Researcher: How does a nanobody grip a surface made largely of loops, where glycines, prolines and exposed backbone lie among acidic side chains? That is the problem posed by this site on a rhodanese-like domain-containing protein from Halobacteria.

The target sequence is: MNELDRTADEFLAEARERIDEVSAAEAMDRHGPDGPVFLDVRDETEVREDDVIPGAVHASRSMIEFEADPTSDYHSPAFCPDKRYICYCVVGLRSTFVTDRLREMGYDIANLAGGIEAWRDAGGPVVPYENCDREAAVTEQ

The starting nanobody is: QVQLVESGGGLVQPGRSLRLSCAASGYSVKFLYMAWYRQAPGKQRELVASISPTGRTNYADSVKGRFTISRDNGKNTVYLQMNSLKPEDTAVYYCNVYGTNYWGQGTQVTVSS

Computed backbone of the complex, before any changes:
Amino acid sequence: MNELDRTADEFLAEARERIDEVSAAEAMDRHGPDGPVFLDVRDETEVREDDVIPGAVHASRSMIEFEADPTSDYHSPAFCPDKRYICYCVVGLRSTFVTDRLREMGYDIANLAGGIEAWRDAGGPVVPYENCDREAAVTEQ
Amino acid sequence: QVQLVESGGGLVQPGRSLRLSCAASGYSVKFLYMAWYRQAPGKQRELVASISPTGRTNYADSVKGRFTISRDNGKNTVYLQMNSLKPEDTAVYYCNVYGTNYWGQGTQVTVSS
Repeated sequence: MNELDRTADEFLAEARERIDEVSAAEAMDRHGPDGPVFLDVRDETEVREDDVIPGAVHASRSMIEFEADPTSDYHSPAFCPDKRYICYCVVGLRSTFVTDRLREMGYDIANLAGGIEAWRDAGGPVVPYENCDREAAVTEQ
Repeated sequence: QVQLVESGGGLVQPGRSLRLSCAASGYSVKFLYMAWYRQAPGKQRELVASISPTGRTNYADSVKGRFTISRDNGKNTVYLQMNSLKPEDTAVYYCNVYGTNYWGQGTQVTVSS
């Protein structure tokens, strides 16, 4: 019988020991122009077809290390090492891995436990992607 | 969807007061980071005041000590108390939900002798 050397659950467990997490309630308390940048790491099609957290910036997991690196030709201005981030996806699984990688790169970042679903369950506001103001988070310190 | 309706603007003399209201519907302001912006003729829209869900406030330097933002969650309404008004405060005042393109239609404030 063939088994994988490592499983997704094993990778998640290891990453969770290294990262900071915040609950939906804690994240909602910090949400605002003077708070952390919310980072949506779902796929582009998910984000464009679903609601997002107001003010969130989008960066797909597939390019994240290059977009986050100021020395890369692919650097996105949404990524500034001086800022604080809360990373999220649907339920918090993909964003666990992104949080761990960006933490290793030197970012001040935490994972939103339970993702946007927990955010909604806690009464957190959401907005369609086309109505989200992503520039407010990028230009403020 | 959130809808915002501003009211309370008008023509006043310098040194007088106005209170602006922003009535929200479609979502509870209890959970929202709310802001007042203004835009004078020929100028860019600027942030005036903001209030977090927990009541933390911020103000533009030009209005500190004169303007007060507040929230009444029971009425689902955000207020801007504007005291010691100056001609420079003349603008259309807009209510906004932080992180969104949800804006009210605006209310005109004119300060003139």

Modeller: All structures and binding effects here are computed estimates, with no experimental test behind them. Residues are numbered sequentially along each chain, without an antibody scheme.

Researcher: The first candidate is Tyr98Trp, in the binder's CDR3. The tyrosine rests against the target's His31, Gly32 and Pro33. What does a larger ring do?

Modeller: It outperforms the start in silico and becomes the working design. Tryptophan keeps those contacts and reaches the target's Ala136 and Ala137, probably because its broader face spans both patches. That comes despite binder Tyr27 losing a hydrogen bond to target Gly124, and binder Leu32 leaving target Pro125.

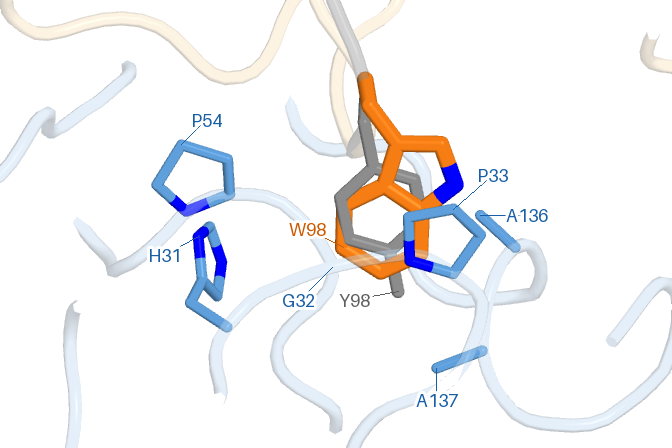
Tyr98Trp beside target His31, Gly32, Pro33, Ala136 and Ala137, with the old side chain gray, the new one orange and target residues blue. Dashes in these pictures mark polar contacts in a single prediction; the description keeps to bonds found in a majority of the models.

Researcher: In CDR2, Arg56 forms a salt bridge with target Asp34 and a hydrogen bond to the backbone of target Asp29. What about Arg56Glu?

Modeller: Predicted binding is about the same, so the edit is not kept. Glutamate makes no lasting contact with the target. The contacts don't explain why reversing the charge costs so little.

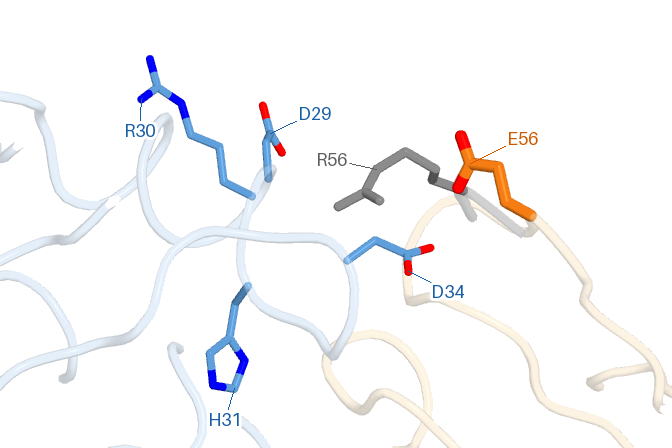
Arg56Glu with target Asp29, Arg30, His31 and Asp34.

Researcher: Next is Phe31Trp+Gly99Asn. Phe31, in CDR1, lies against target Gly123, while Gly99, in CDR3, bonds backbone to backbone with target Gly55 and Asp133.

Modeller: The pair is predicted to diminish binding greatly and is dropped. No reliable bound arrangement emerges. A side chain at 99 might crowd the close backbone pairing, but either edit could be responsible.

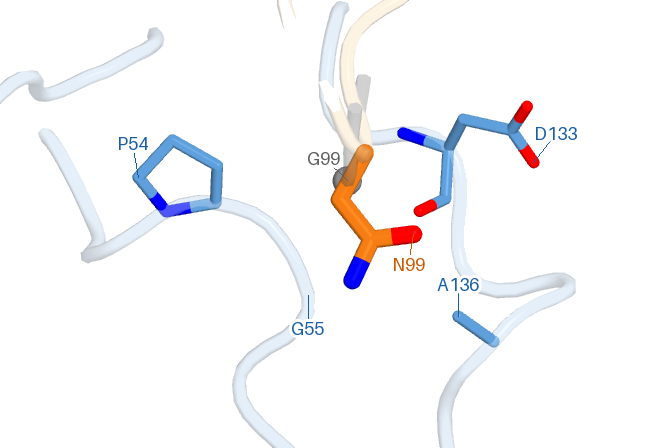
Gly99Asn near target Pro54, Gly55, Asp133 and Ala136.

Researcher: And Thr54Ser+Trp98Tyr? The CDR2 threonine only grazes target Asp29, and the tryptophan covers the target's His31 to Pro33 stretch and the two alanines.

Modeller: This candidate runs level in silico, and the working design stands. Ser54 has no steady partner. Tyr98 gives up the alanines but hydrogen-bonds to the backbone of target Gly32, and the lost contacts of binder Tyr27 and Leu32 return. Those gains may offset the smaller ring, which tempers the case for tryptophan, although the serine clouds the comparison.

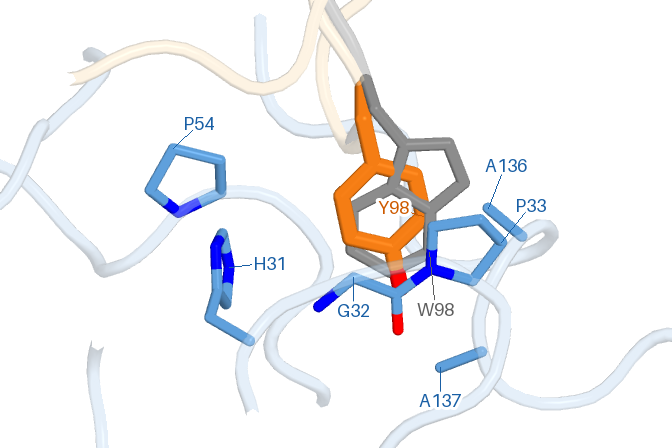
Trp98Tyr with target His31, Gly32, Pro33, Ala136 and Ala137.

Researcher: Consider Gly99Asn+Tyr102Arg. Gly99 pairs with the target backbone, and Tyr102, also in CDR3, leans on target Val127 and Asn131, hydrogen-bonding to the latter.

Modeller: It underperforms severely in silico, with no dependable docking, and is set aside. Both candidates carrying Asn99 fare this way, which casts suspicion on it, though neither tests it alone.

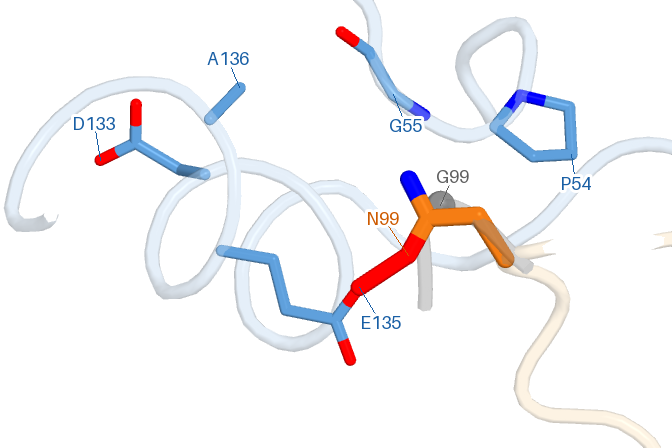
Gly99Asn among target Pro54, Gly55, Asp133, Glu135 and Ala136.

Researcher: What about Asn101Thr? This CDR3 asparagine sits against target Asn131, and their backbones are hydrogen-bonded.

Modeller: The prediction hardly moves, so the working design is unchanged. Threonine preserves those contacts and adds a hydrogen bond to Asn131. The backbone pairing, available to either residue, may be what matters.

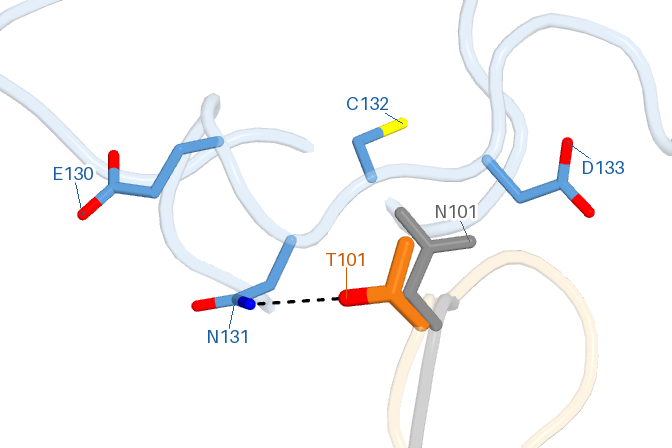
Asn101Thr beside target Glu130, Asn131, Cys132 and Asp133.

Researcher: Its neighbour Thr100 nestles against target Pro54 and Val127. How does Thr100Ser fare?

Modeller: It is roughly neutral in silico and is not adopted. Serine lacks threonine's methyl group and only brushes target Val127 and Asn131 to Asp133. The packing thins without an evident cost in this design.

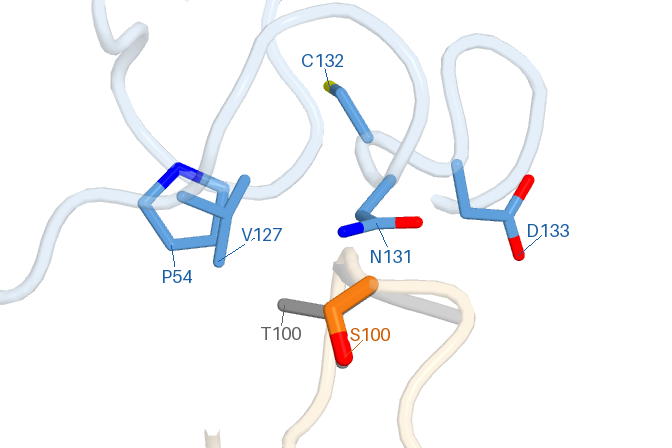
Thr100Ser with target Pro54, Val127, Asn131, Cys132 and Asp133.

Researcher: Now Pro53Ile+Asn101Thr. Pro53, in CDR2, has no persistent contact, and Asn101 pairs with target Asn131.

Modeller: Together they are predicted to boost binding, and both enter the working design. Ile53 settles against target His31, Trp119 and Pro125, while binder Thr54 gains packing with target Met28 and Asp29. Thr101 again adds its hydrogen bond. Since that edit is neutral alone, the isoleucine probably supplies the gain by covering a largely nonpolar patch.

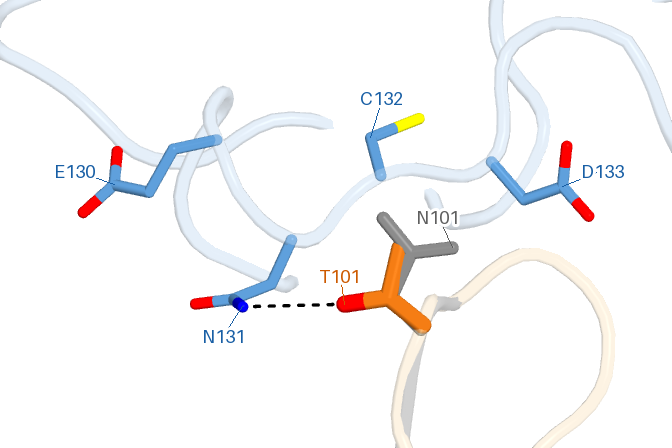
Asn101Thr next to target Glu130, Asn131, Cys132 and Asp133.

Researcher: What happens with Trp98Gln? The tryptophan still bridges the target's His31 to Pro33 stretch and Ala136 and Ala137.

Modeller: Predicted binding diminishes sharply, and tryptophan stays. The variant has no convincing placement on the target. Both tyrosine and tryptophan are accommodated here, so the patch seems to need a flat aromatic face, which flexible, polar glutamine cannot offer.

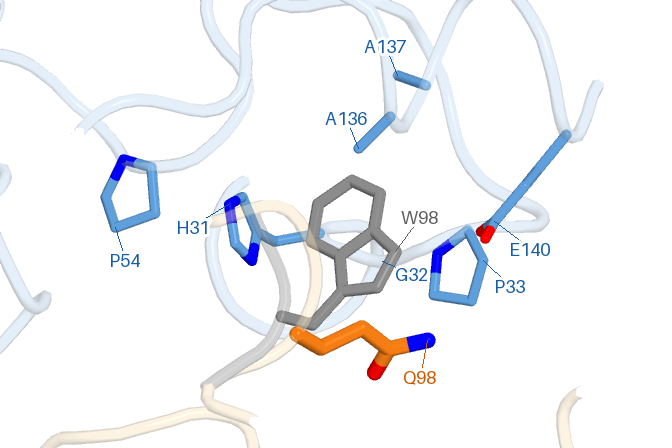
Trp98Gln, overlaid on the earlier design's pose, with target His31, Gly32, Pro33, Ala136 and Ala137.

Researcher: Then Tyr102Ile, replacing the ring that contacts target Val127 and hydrogen-bonds to Asn131?

Modeller: That candidate underperforms in silico and is not kept. Isoleucine makes only glancing contact with Val127, and binder Thr101 trades its bond with the Asn131 side chain for another to the backbone. Nonpolar bulk apparently cannot replace tyrosine's reach and hydrogen bonding.

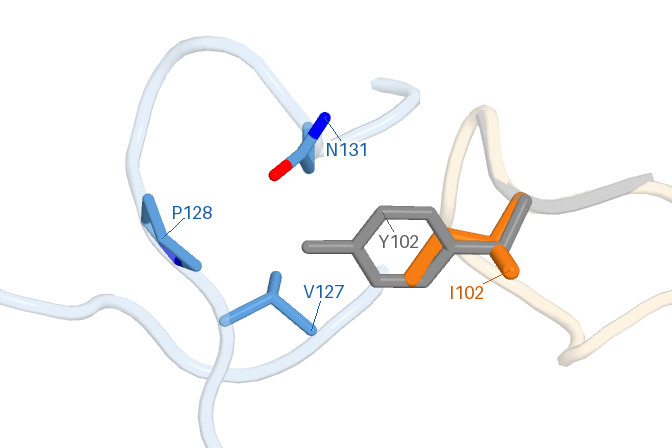
Tyr102Ile with target Val127, Pro128 and Asn131.

Researcher: Gly99Lys puts a positive charge where the glycine backbone meets target Gly55 and Asp133. What follows?

Modeller: A large predicted loss of binding, with no trustworthy complex, so glycine remains. This edit stands alone and agrees with the asparagine pairs. Despite the acidic residues nearby, there is probably no room for a side chain, or the loop needs a backbone shape that glycine adopts most easily.

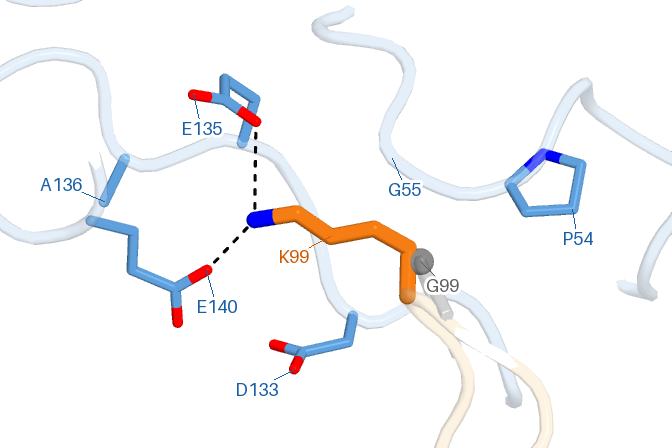
Gly99Lys near target Pro54, Gly55, Asp133, Glu135 and Glu140.

Researcher: How about Thr100Ala, at the threonine lying against target Pro54 and Val127?

Modeller: It is predicted to diminish binding and is discarded. Like serine, alanine just skims target Val127 and Asn131 to Asp133, although binder Thr101 gains a bond to the Asn131 backbone. Lost packing may contribute, but serine loses it too without penalty in the earlier design, so the hydroxyl or the surrounding edits may also matter.

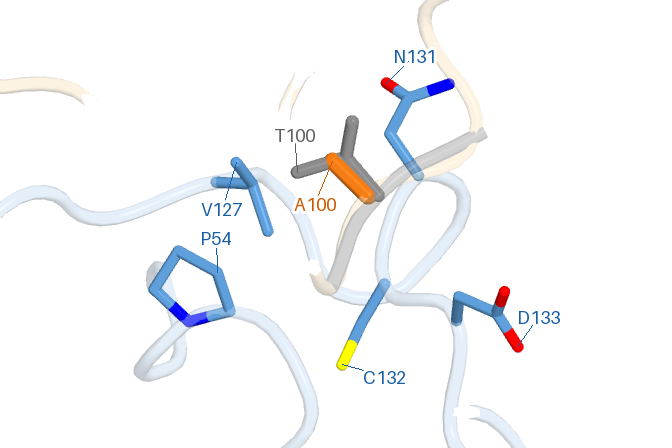
Thr100Ala with target Pro54, Val127, Asn131, Cys132 and Asp133.

Researcher: In CDR1, the binder's Tyr33 touches the target's His31, Gly32 and Pro33. What does Tyr33Pro do?

Modeller: It outperforms the working design by a wide margin in silico and takes its place. The new proline contacts target His31 and Pro125. Binder Val29 also reaches Pro125, and the binder's framework Leu47 and CDR2 Ser50 now meet the target's Pro33, while binder Phe31 leaves target Gly123. Removing the bulky ring plausibly lets the surfaces seat more closely, and proline may also steady the binder's loop.

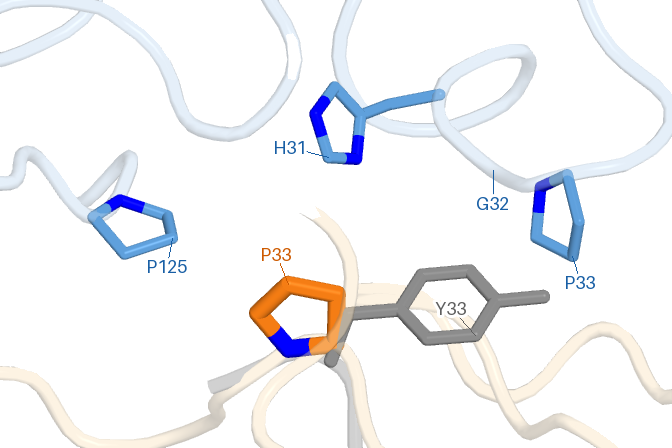
Binder Tyr33Pro with the target's His31, Gly32, Pro33 and Pro125.

Researcher: With that proline present, Thr100 still rests on target Pro54 and Val127. How does Thr100Ser do here?

Modeller: This time it underperforms in silico, and threonine is retained. Serine makes the same faint contacts as before, so they don't explain the difference. Perhaps the methyl group counts for more once the rest of the interface fits closely. An edit tolerated in one design can cost something in another.

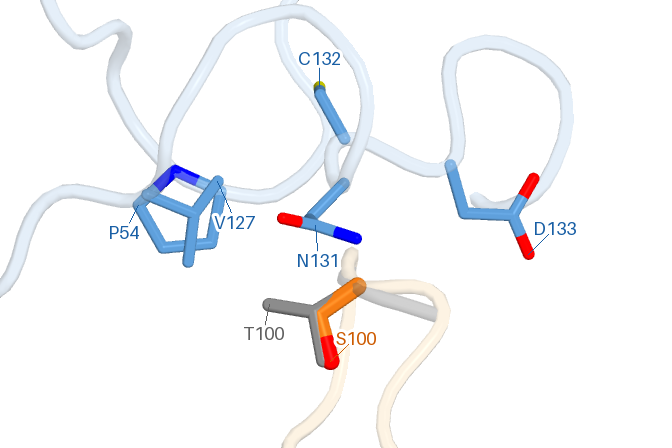
Thr100Ser beside target Pro54, Val127, Asn131, Cys132 and Asp133.

Researcher: And Phe31Tyr? The binder's phenylalanine now has only a light touch on target Pro125.

Modeller: Predicted binding is essentially unchanged, so phenylalanine stays. Tyrosine touches Pro125 just as lightly, and its hydroxyl seems to find no partner at this edge of the interface.

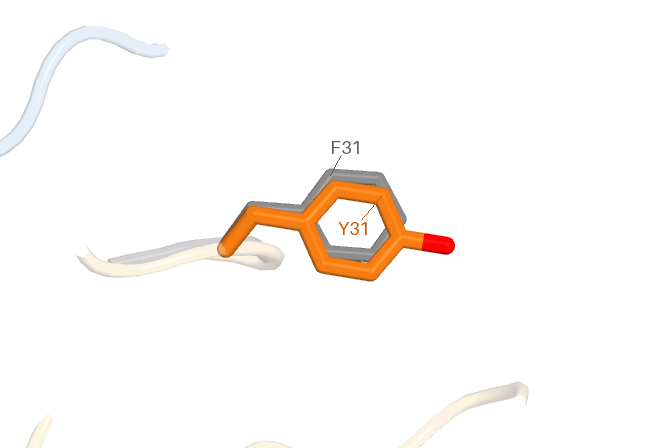
Phe31Tyr, with no target residue near enough to be drawn.

Researcher: Which design comes out best overall?

Modeller: The one carrying Tyr33Pro+Pro53Ile+Trp98Trp's predecessor edit aside, namely Tyr33Pro+Pro53Ile+Tyr98Trp+Asn101Thr. It far outperforms the start in silico, and its interface is modelled with confidence.

Its sequence is: QVQLVESGGGLVQPGRSLRLSCAASGYSVKFLPMAWYRQAPGKQRELVASISITGRTNYADSVKGRFTISRDNGKNTVYLQMNSLKPEDTAVYYCNVWGTTYWGQGTQVTVSS

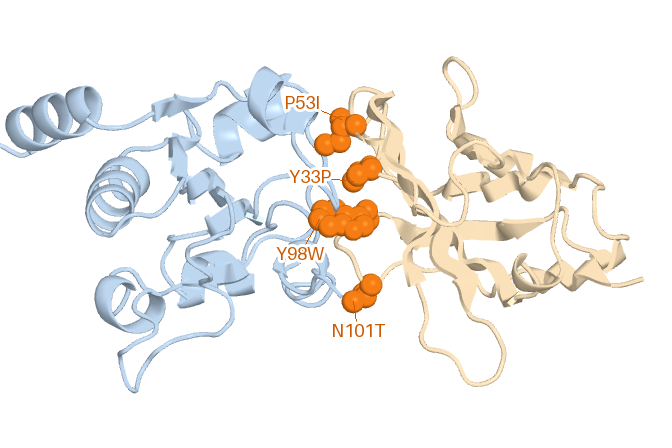
The whole final complex, with the target pale blue, the binder pale orange and side chains that differ from the start as orange spheres.

Researcher: So what does this target want from a binder?

Modeller: The predictions favor a CDR3 that lies close along the target's loops. They call for an aromatic ring at binder position 98, over target His31 to Pro33, and glycine at 99 for backbone pairing with target Gly55 and Asp133. Threonine suits 100, against target Pro54 and Val127. Position 101 pairs with the backbone of target Asn131 as either asparagine or threonine, and 102 favors tyrosine against target Val127 and Asn131.

Elsewhere, they favor compact nonpolar residues around target His31 and Pro125: proline at binder position 33 and isoleucine at 53, which also reaches target Trp119 and Met28. Binder position 31 accepts phenylalanine or tyrosine, and the salt bridge from binder Arg56 appears dispensable in the design where it is tested.

The predictions argue against adding a side chain at 99, losing the ring at 98 or 102, shrinking Thr100 in the final design, and restoring the bulky tyrosine at 33.